User: The target is a CoA-binding protein from Bacteroidota: MEKTTLVLGASPKPDRFAYKAVRSLQRRSIPVIAIGRKDYDLEGIKIRKGKPGDIGPVHTVTLFLNPKNQEEYYDYILSLEPARIIFNPGTWNPAFAEIASKQGIQIVNDCMLIMLNNGKF
The starting binder is an antibody Fv: VH: EVQLQQSGPELVKPGASVKMSCKASGYTFTSSSMHWNKQSHGKSLEWIGYINPNTGDKGYNHKFKGKATLTVDKSSSTAYMDVRTLTSEDSAVYYCGRRRRLKEYYWGQGTTLTVSS VL: DVLMTQTPLSLPVSLGDQASISCRSSQTNPYPPFSWLLEWYLQKPGQSPKLLIYKVSNRFSGVPDRFSGSGSGTDFTLKISRVEAEDLGVYYCFQIGPTTNTFGGGTKLEIK

Structure prediction before any mutation:
């Protein structure tokens, strides 16, 4: 099954884990949608700002936002109806995780880069 | 068509336990959480808890911790609720309910539990 | 614990009347970012509850447009623009939260 992945909190900066996440997904031919603070479209990295309504089906949402910055995205994320939400290090949000779990969403509290490298993604 | 078929009525004595079932069909069992609700005589509704059959995660209303235990069998697409140490206050109709994200919530027909000495 | 108080407890109407049912949290919602996870249910005699409204104001599939939901924060309202016989029963609001979920006490819509 295709695991189209939304990277929320994406960065164009190569030293950021969100950037590395986008690149790692691309190298593995996993469809990726990146949303971040500013529009960016350079060197094979495309990041959209805001809450675009035209991104199609999303299987996995992987978070690179701290819990405070997640708050504005709760309805957006849940409305995408993902099968899975991954809370990367520094992003764990137990209240939102519980709300999502009550909807039937798989909750993962783990580093997605490690999951990709170990074949656990 | 989503269907939730609950087990039949139970008449039990105080102090016993009962295990009720909720068999799901018409959807992918692991894509939705299963919730349980109690309706006491009259009209009082109380949320008991949920189980996420994909992950096994579950949560309980504090009033039902230690009283109710939720489990699933993925191979039969069936959710179970075990209610222990029964008293007359446990007499009620118990509903299972499927929740898929934010806009689908279907209830079973209910299981009537009567606790009588 | 958060209490969801519904008013009125009993609402006698004539067919064709407008009906309004209120649901209020007893204090500030302990999880304000999730107050919008508010639903309305109708339980007709002899039936299980049925979802009418989700996320405050969204009608569930097949629900007539005479039903409308509104509100925010701690105060929510269900309105029925013209009551029909099939609308009779007990109405419940329901709040989803990160620790527990809470039903209101119910409002019985009945013919006067």
């Amino acid at each position: 099954m295709e695991k189209t992945t939304l990277v929320l909190g994406a960065s164009p900066k190569p030293d950021r884990f969100a950037y590395k996440a986008v690149r790692s997904l691309q190298r593995r031919s996993i469809p990726v949608i990146a949303i971040g603070r500013k529009d960016y479209d350079l060197e094979g990295i495309k990041i959209r700002k805001g809450k675009p309504g035209d991104i199609g089906p999303v299987h996995t949402v992987t978070l690179f936002l701290n819990p405070k910055n997640q708050e504005e995205y709760y309805d957006y994320i849940l409305s995408l109806e993902p099968a899975r939400i991954i809370f990367n290090p520094g992003t764990w949000n137990p209240a939102f995780a519980e709300i999502a779990s009550k909807q039937g969403i798989q909750i993962v509290n783990d580093c997605m880069l490690i999951m990709l490298n170990n074949g656990k993604f | 068509e989503v269907q939730l078929q609950q087990s039949g009525p139970e008449l039990v004595k105080p102090g016993a336990s009962v295990k009720m079932s909720c068999k799901a069909s018409g959807y992918t069992f692991t894509s939705s959480s299963m919730h349980w609700n109690k309706q006491s005589h009259g009209k009082s509704l109380e949320w008991i808890g949920y189980i996420n059959p994909n992950t096994g995660d579950k949560g309980y209303n504090h009033k039902f911790k230690g009283k109710a235990t939720l489990t699933v069998d993925k191979s039969s697409s069936t959710a179970y609720m075990d209610v222990r140490t029964l008293t007359s206050e446990d007499s009620a109709v118990y509903y299972c309910g499927r929740r898929r994200r934010l806009k689908e919530y279907y209830w079973g027909q209910g299981t009537t539990l009567t606790v009588s000495s | 614990d958060v209490l969801m108080t519904q008013t009125p407890l009993s609402l006698p109407v004539s067919l064709g009347d407008q009906a309004s049912i209120s649901c209020r949290s007893s204090q500030t919602n302990p999880y304000p970012p999730f107050s919008w996870l508010l639903e309305w249910y109708l339980q007709k005699p002899g039936q299980s509850p049925k979802l009418l409204i989700y996320k405050v104001s969204n009608r569930f599939s097949g629900v007539p447009d005479r039903f409308s939901g509104s509100g925010s924060g701690t105060d929510f309202t269900l309105k029925i623009s013209r009551v029909e016989a099939e609308d009779l029963g007990v109405y419940y609001c329901f709040q989803i939260g990160p620790t527990t979920n809470t039903f209101g006490g119910g409002t019985k819509l009945e013919i006067k």
Which site does it engage?

Advisor: Every structure and outcome here is a computational prediction, not an assay result. Numbering is sequential along each chain; H: and L: mark the binder's heavy and light chains, and target residues have no prefix.

The site spans two helical stretches, E71 to S79 and A95 to Q103, plus nearby E81 and G104 to I107. The light chain covers a hydrophobic patch around Y74 and I99, the heavy chain hydrogen-bonds to the backbone around S101 and G104, and both meet at K102. The starting design is the reference until a variant outranks it.

User: What happens with H:Y50→H and L:F34→R?

Advisor: The variant ranks far worse. H:Y50 contacts E98, S101 and K102, while L:F34 lies on the hydrophobic patch. No reliable pose emerges for the variant, so its new contacts are unknown.

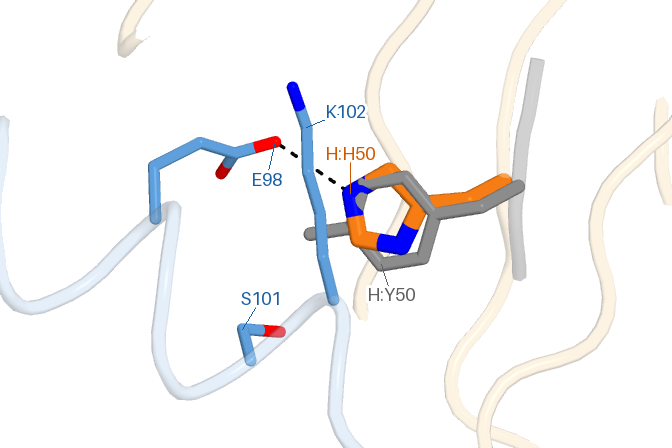
H:Y50→H beside E98, S101 and K102, with the old side chain gray, the new one orange and target residues blue. Throughout, dashed lines are the polar contacts of just the one model drawn; only those that persist from model to model count as bonds in the text.

User: And H:Y50→H alone?

Advisor: Predicted binding is reduced. Histidine keeps the hydrogen bond to E98 but loses the packing there and the hydrogen bond to S101. H:S33 and H:N52 also lose bonds to the target backbone, suggesting that the longer tyrosine helps seat its neighbours.

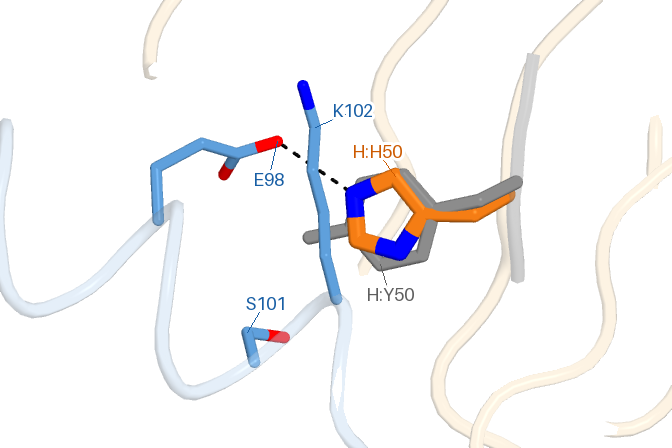
H:Y50→H with target residues E98, S101 and K102.

User: What about L:F34→M?

Advisor: It ranks lower. This CDR-L1 phenylalanine rests against Y74, A95, F96 and I99, whereas methionine reaches only Y74 and I99. A broad ring probably covers the patch better, and new hydrogen bonds from L:Y31 to Y74 and N93 do not compensate.

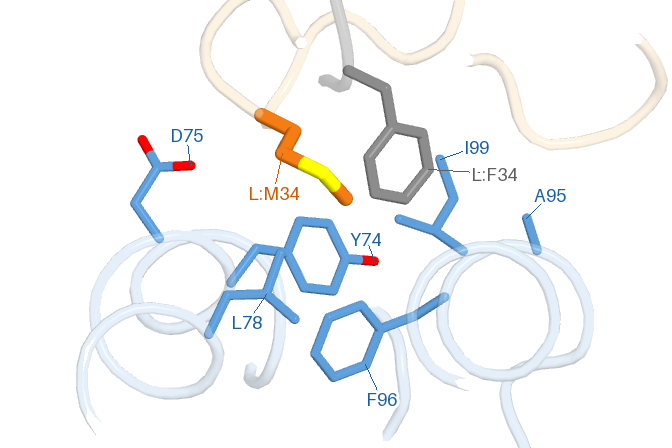
L:F34→M among Y74, A95, F96 and I99.

User: How does L:F34→L fare with L:T100→G?

Advisor: The pair is predicted to be very damaging. Leucine trades A95 and F96 for D75 and L78, and L:L37 loses I99, although hydrogen bonds appear elsewhere. Position L:100 in CDR-L3 only grazes K102 either way, but glycine might loosen the loop. Neither mutation's share is isolated.

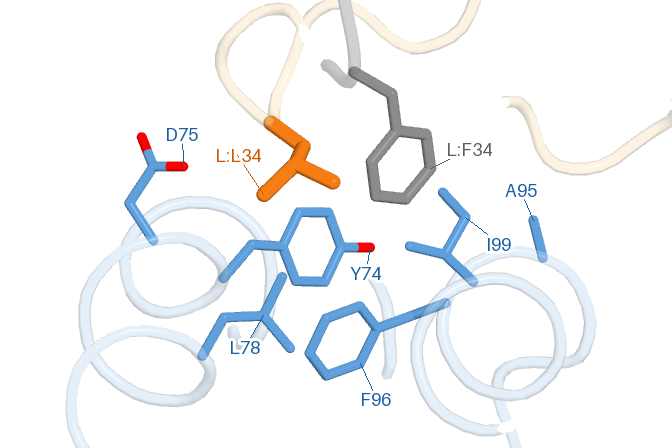
L:F34→L with Y74, D75, L78, A95, F96 and I99.

User: What do H:S33→Y and L:P98→K do?

Advisor: Predicted binding is greatly reduced. In the reference, H:S33 of CDR-H1 hydrogen-bonds to the backbone of S101 and G104, and L:P98 sits against A95 and I99. The variant cannot be placed with confidence. Tyrosine may crowd the backbone, and lysine may suit the nonpolar surface poorly.

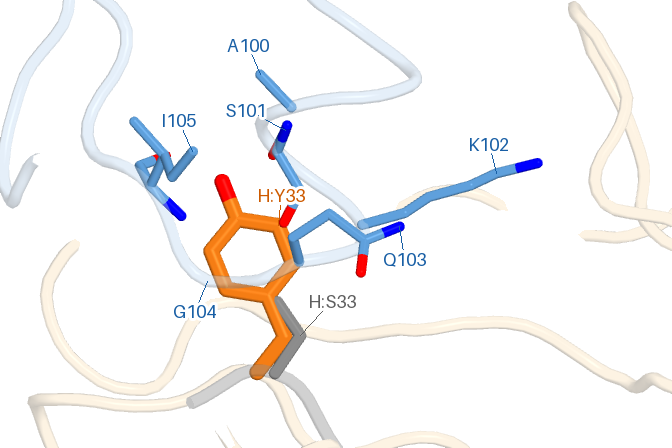
H:S33→Y laid onto the reference pose, near S101, K102 and G104.

User: Suppose H:L102→R accompanies L:F34→L?

Advisor: That ranks worse. In CDR-H3, arginine gives up leucine's packing on L78 and Q103 for a salt bridge with E81, while L:L34 again misses A95 and F96. The added charge pair apparently does not repay the combined losses.

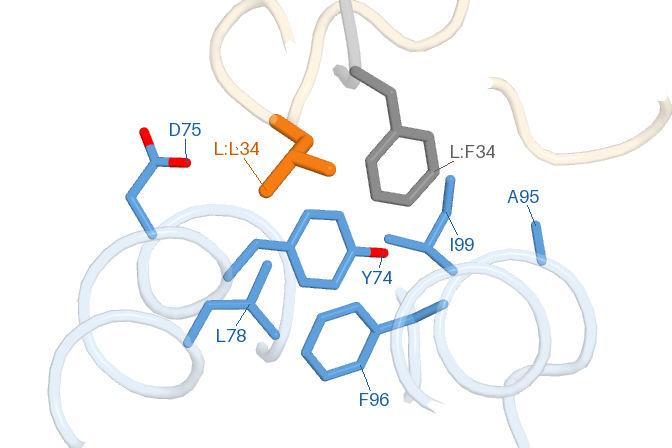
L:F34→L near Y74, L78, A95, F96 and I99.

User: How about L:W36→Y with L:N101→T?

Advisor: This variant ranks much lower. Tryptophan leans on Y74 and D75; tyrosine gains a hydrogen bond to D75 but leaves Y74. Threonine preserves asparagine's hydrogen bond to K102. Lost aromatic packing is a plausible cause, though either mutation could contribute.

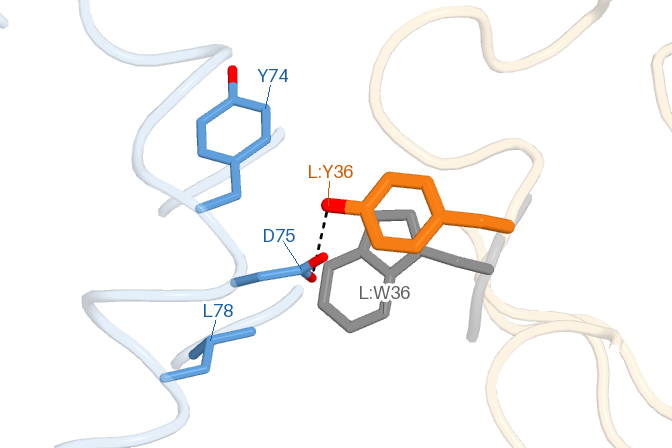
L:W36→Y beside Y74, D75 and L78.

User: And L:F34→S with L:G97→Q?

Advisor: Together they are predicted to be damaging. Small, polar serine keeps none of phenylalanine's hold on the patch, while L:97 retains its backbone hydrogen bond to K102. The uncovered patch is the likelier explanation.

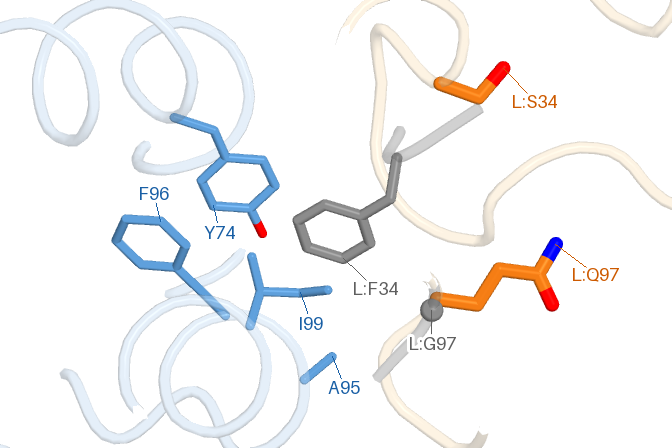
L:F34→S and L:G97→Q with Y74, A95, F96 and I99.

User: What comes of L:K55→N and L:I96→L?

Advisor: They rank far worse. Neutral asparagine in CDR-L2 loses lysine's salt bridge with D75. Leucine settles against K102 and Q103, which isoleucine only brushes. The missing charge pair may matter most, but it is not tested alone.

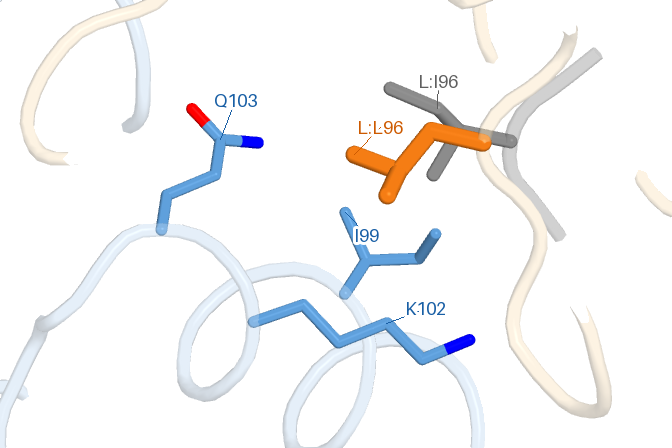
L:I96→L near I99, K102 and Q103.

User: What about L:G97→L?

Advisor: Predicted binding is improved, and this variant becomes the reference. The residue's own contact, a backbone hydrogen bond to K102, stays the same. The gains lie elsewhere: L:W36 reaches L78, L:K55 hydrogen-bonds to S79, and the L:P98 backbone bonds to K102. Replacing flexible glycine may steady CDR-L3.

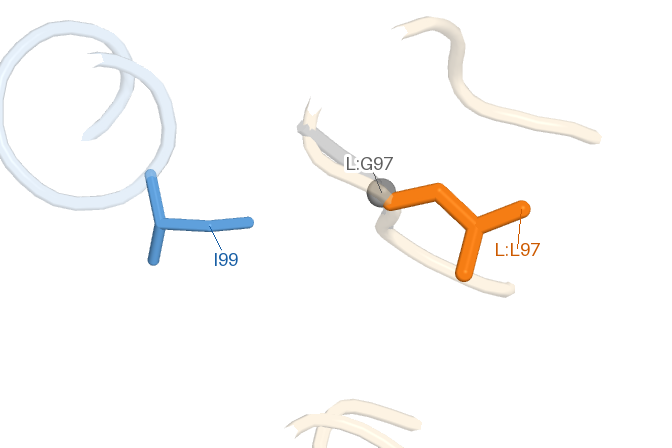
L:G97→L beside target residue I99.

User: How do H:S32→A and L:N101→D fare?

Advisor: They rank better, and both join L:G97→L in the reference. Where asparagine offers a hydrogen bond, aspartate packs against K102 and forms a salt bridge. Backbone bonding to K102 shifts from L:P98 and L:T100 to L:T99, and L:W36 releases L78. Since H:32 hardly meets G104 either way, charge pairing is the likelier source of the gain, though it is not isolated.

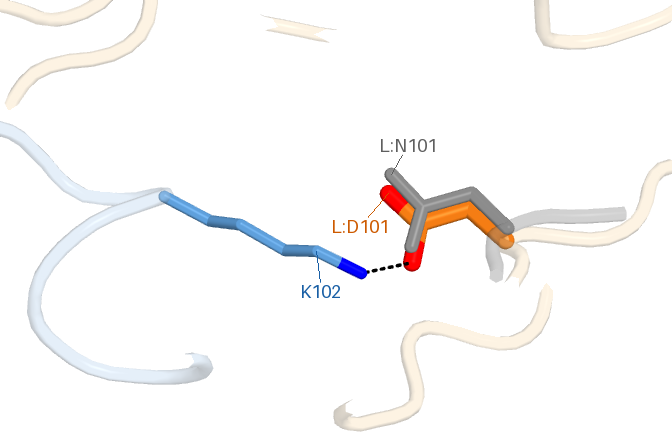
L:N101→D with target residue K102.

User: And H:S31→D with L:I96→L?

Advisor: Predicted binding is essentially unchanged, so the reference stays. H:31 remains at the fringe near G104, and leucine turns a glancing contact with I99 into packing, without evident net benefit.

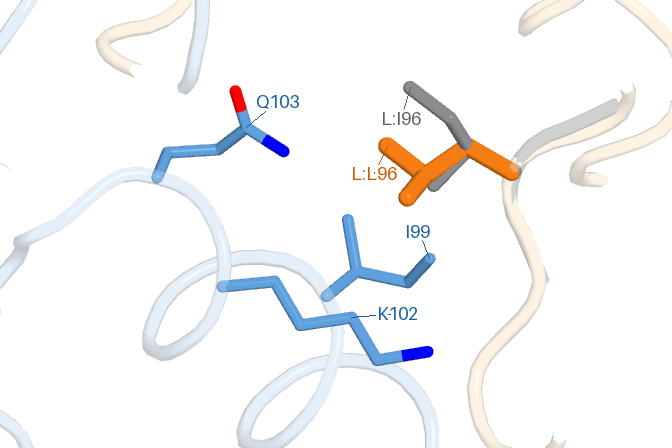
L:I96→L alongside I99, K102 and Q103.

User: What happens with H:P53→A and H:N54→G?

Advisor: The variant ranks higher, and both mutations carry forward. Contacts do not explain this: H:53 has no lasting target contact before or after, and glycine merely drops a faint one with Q106. CDR-H2 may adopt its turn more easily.

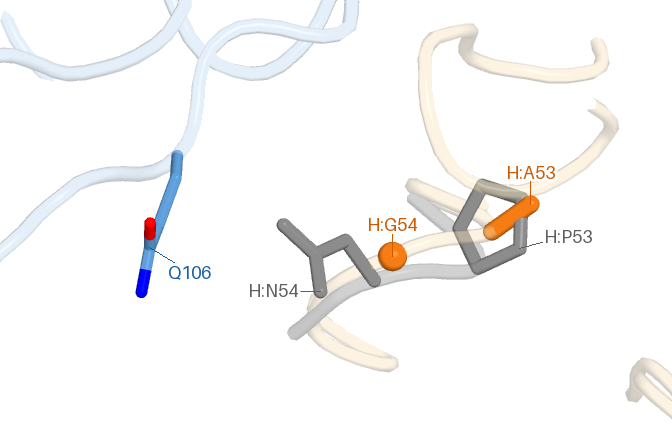
H:P53→A and H:N54→G near Q106.

User: What about H:S31→R and H:S33→R?

Advisor: Predicted binding is sharply reduced, with no dependable pose. H:S31 is peripheral, but H:S33 bonds directly to the target backbone. As with tyrosine, a bulky replacement probably does not fit there, although both variants carry a second mutation.

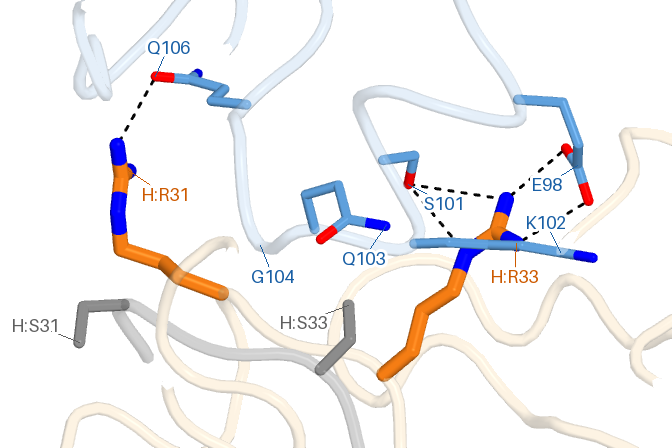
H:S31→R and H:S33→R with S101, K102, Q103 and G104.

User: How does H:K103→G do?

Advisor: It is predicted to be tolerated, ranking about level, and is not kept. The salt bridge with E81 disappears, as does H:L102's packing on Q103. That bridge seems dispensable, perhaps because H:R101 also engages E81.

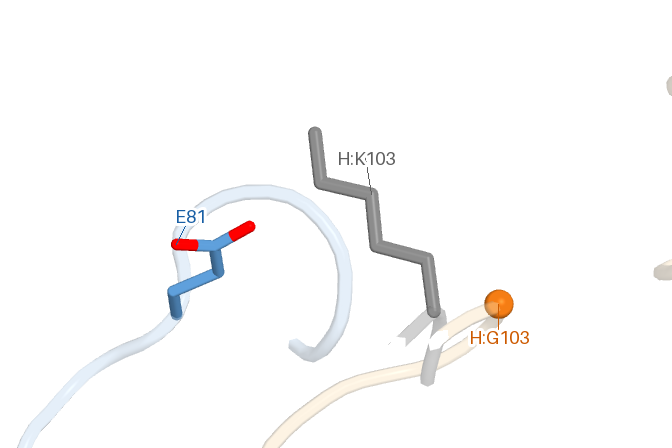
H:K103→G beside target residue E81.

User: And H:K58→T?

Advisor: The ranking is about the same, and the reference stands. Both side chains at this CDR-H2 position only skim E98, so there is probably little to gain or lose.

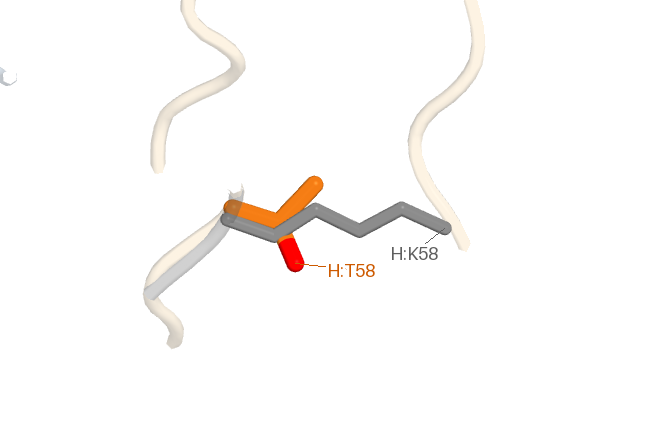
H:K58→T, with no target residue close enough to be drawn.

User: What do H:Y50→R and L:L37→F do?

Advisor: They rank far lower. Arginine forms a salt bridge with E98 and keeps the S101 hydrogen bond, but loses tyrosine's packing on both. Phenylalanine adds L78 to leucine's I99 contact, while neighbouring L:W36 loses Y74. The lost packing may outweigh both additions.

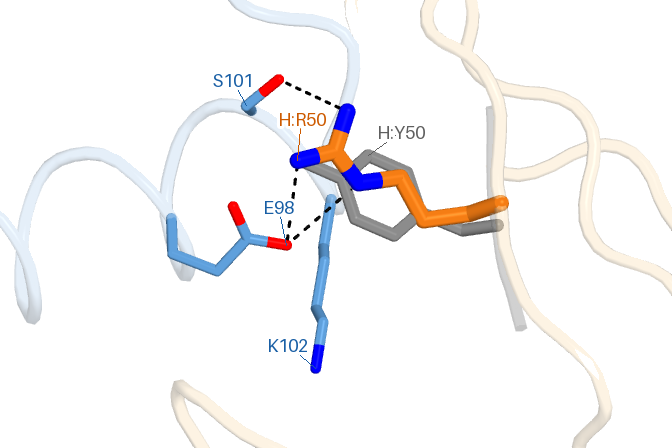
H:Y50→R among E98, S101 and K102.

User: Which design is best overall?

Advisor: The one carrying H:S32→A, H:P53→A, H:N54→G, L:G97→L and L:N101→D. It ranks far better than the start, and its interface is predicted with confidence.
Its sequence is: VH: EVQLQQSGPELVKPGASVKMSCKASGYTFTSASMHWNKQSHGKSLEWIGYINAGTGDKGYNHKFKGKATLTVDKSSSTAYMDVRTLTSEDSAVYYCGRRRRLKEYYWGQGTTLTVSS VL: DVLMTQTPLSLPVSLGDQASISCRSSQTNPYPPFSWLLEWYLQKPGQSPKLLIYKVSNRFSGVPDRFSGSGSGTDFTLKISRVEAEDLGVYYCFQILPTTDTFGGGTKLEIK

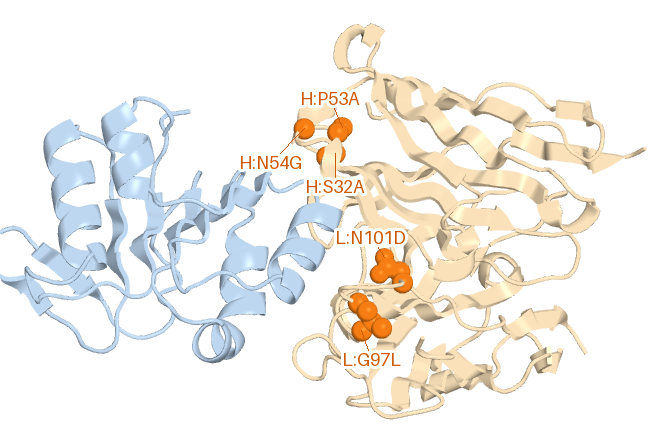
The final complex, with the target pale blue, the binder pale orange and side chains that differ from the start as orange spheres.

User: What does this target want from a binder?

Advisor: The predictions favor aromatic packing: phenylalanine at L:34 across Y74, A95, F96 and I99, and tyrosine at H:50 against E98, S101 and K102. They also prefer leucine to glycine at L:97, in the loop that holds K102.

Less certainly, since the evidence comes from paired mutations, they favor aspartate at L:101 facing K102, lysine at L:55 facing D75, tryptophan at L:36, a small hydrogen-bonding serine at H:33, and alanine and glycine at H:53 and H:54. The lysines at H:58 and H:103 appear replaceable.

They disfavor bulk at H:33, the non-aromatic replacements tried at L:34, and variants that gain a salt bridge at the expense of existing packing.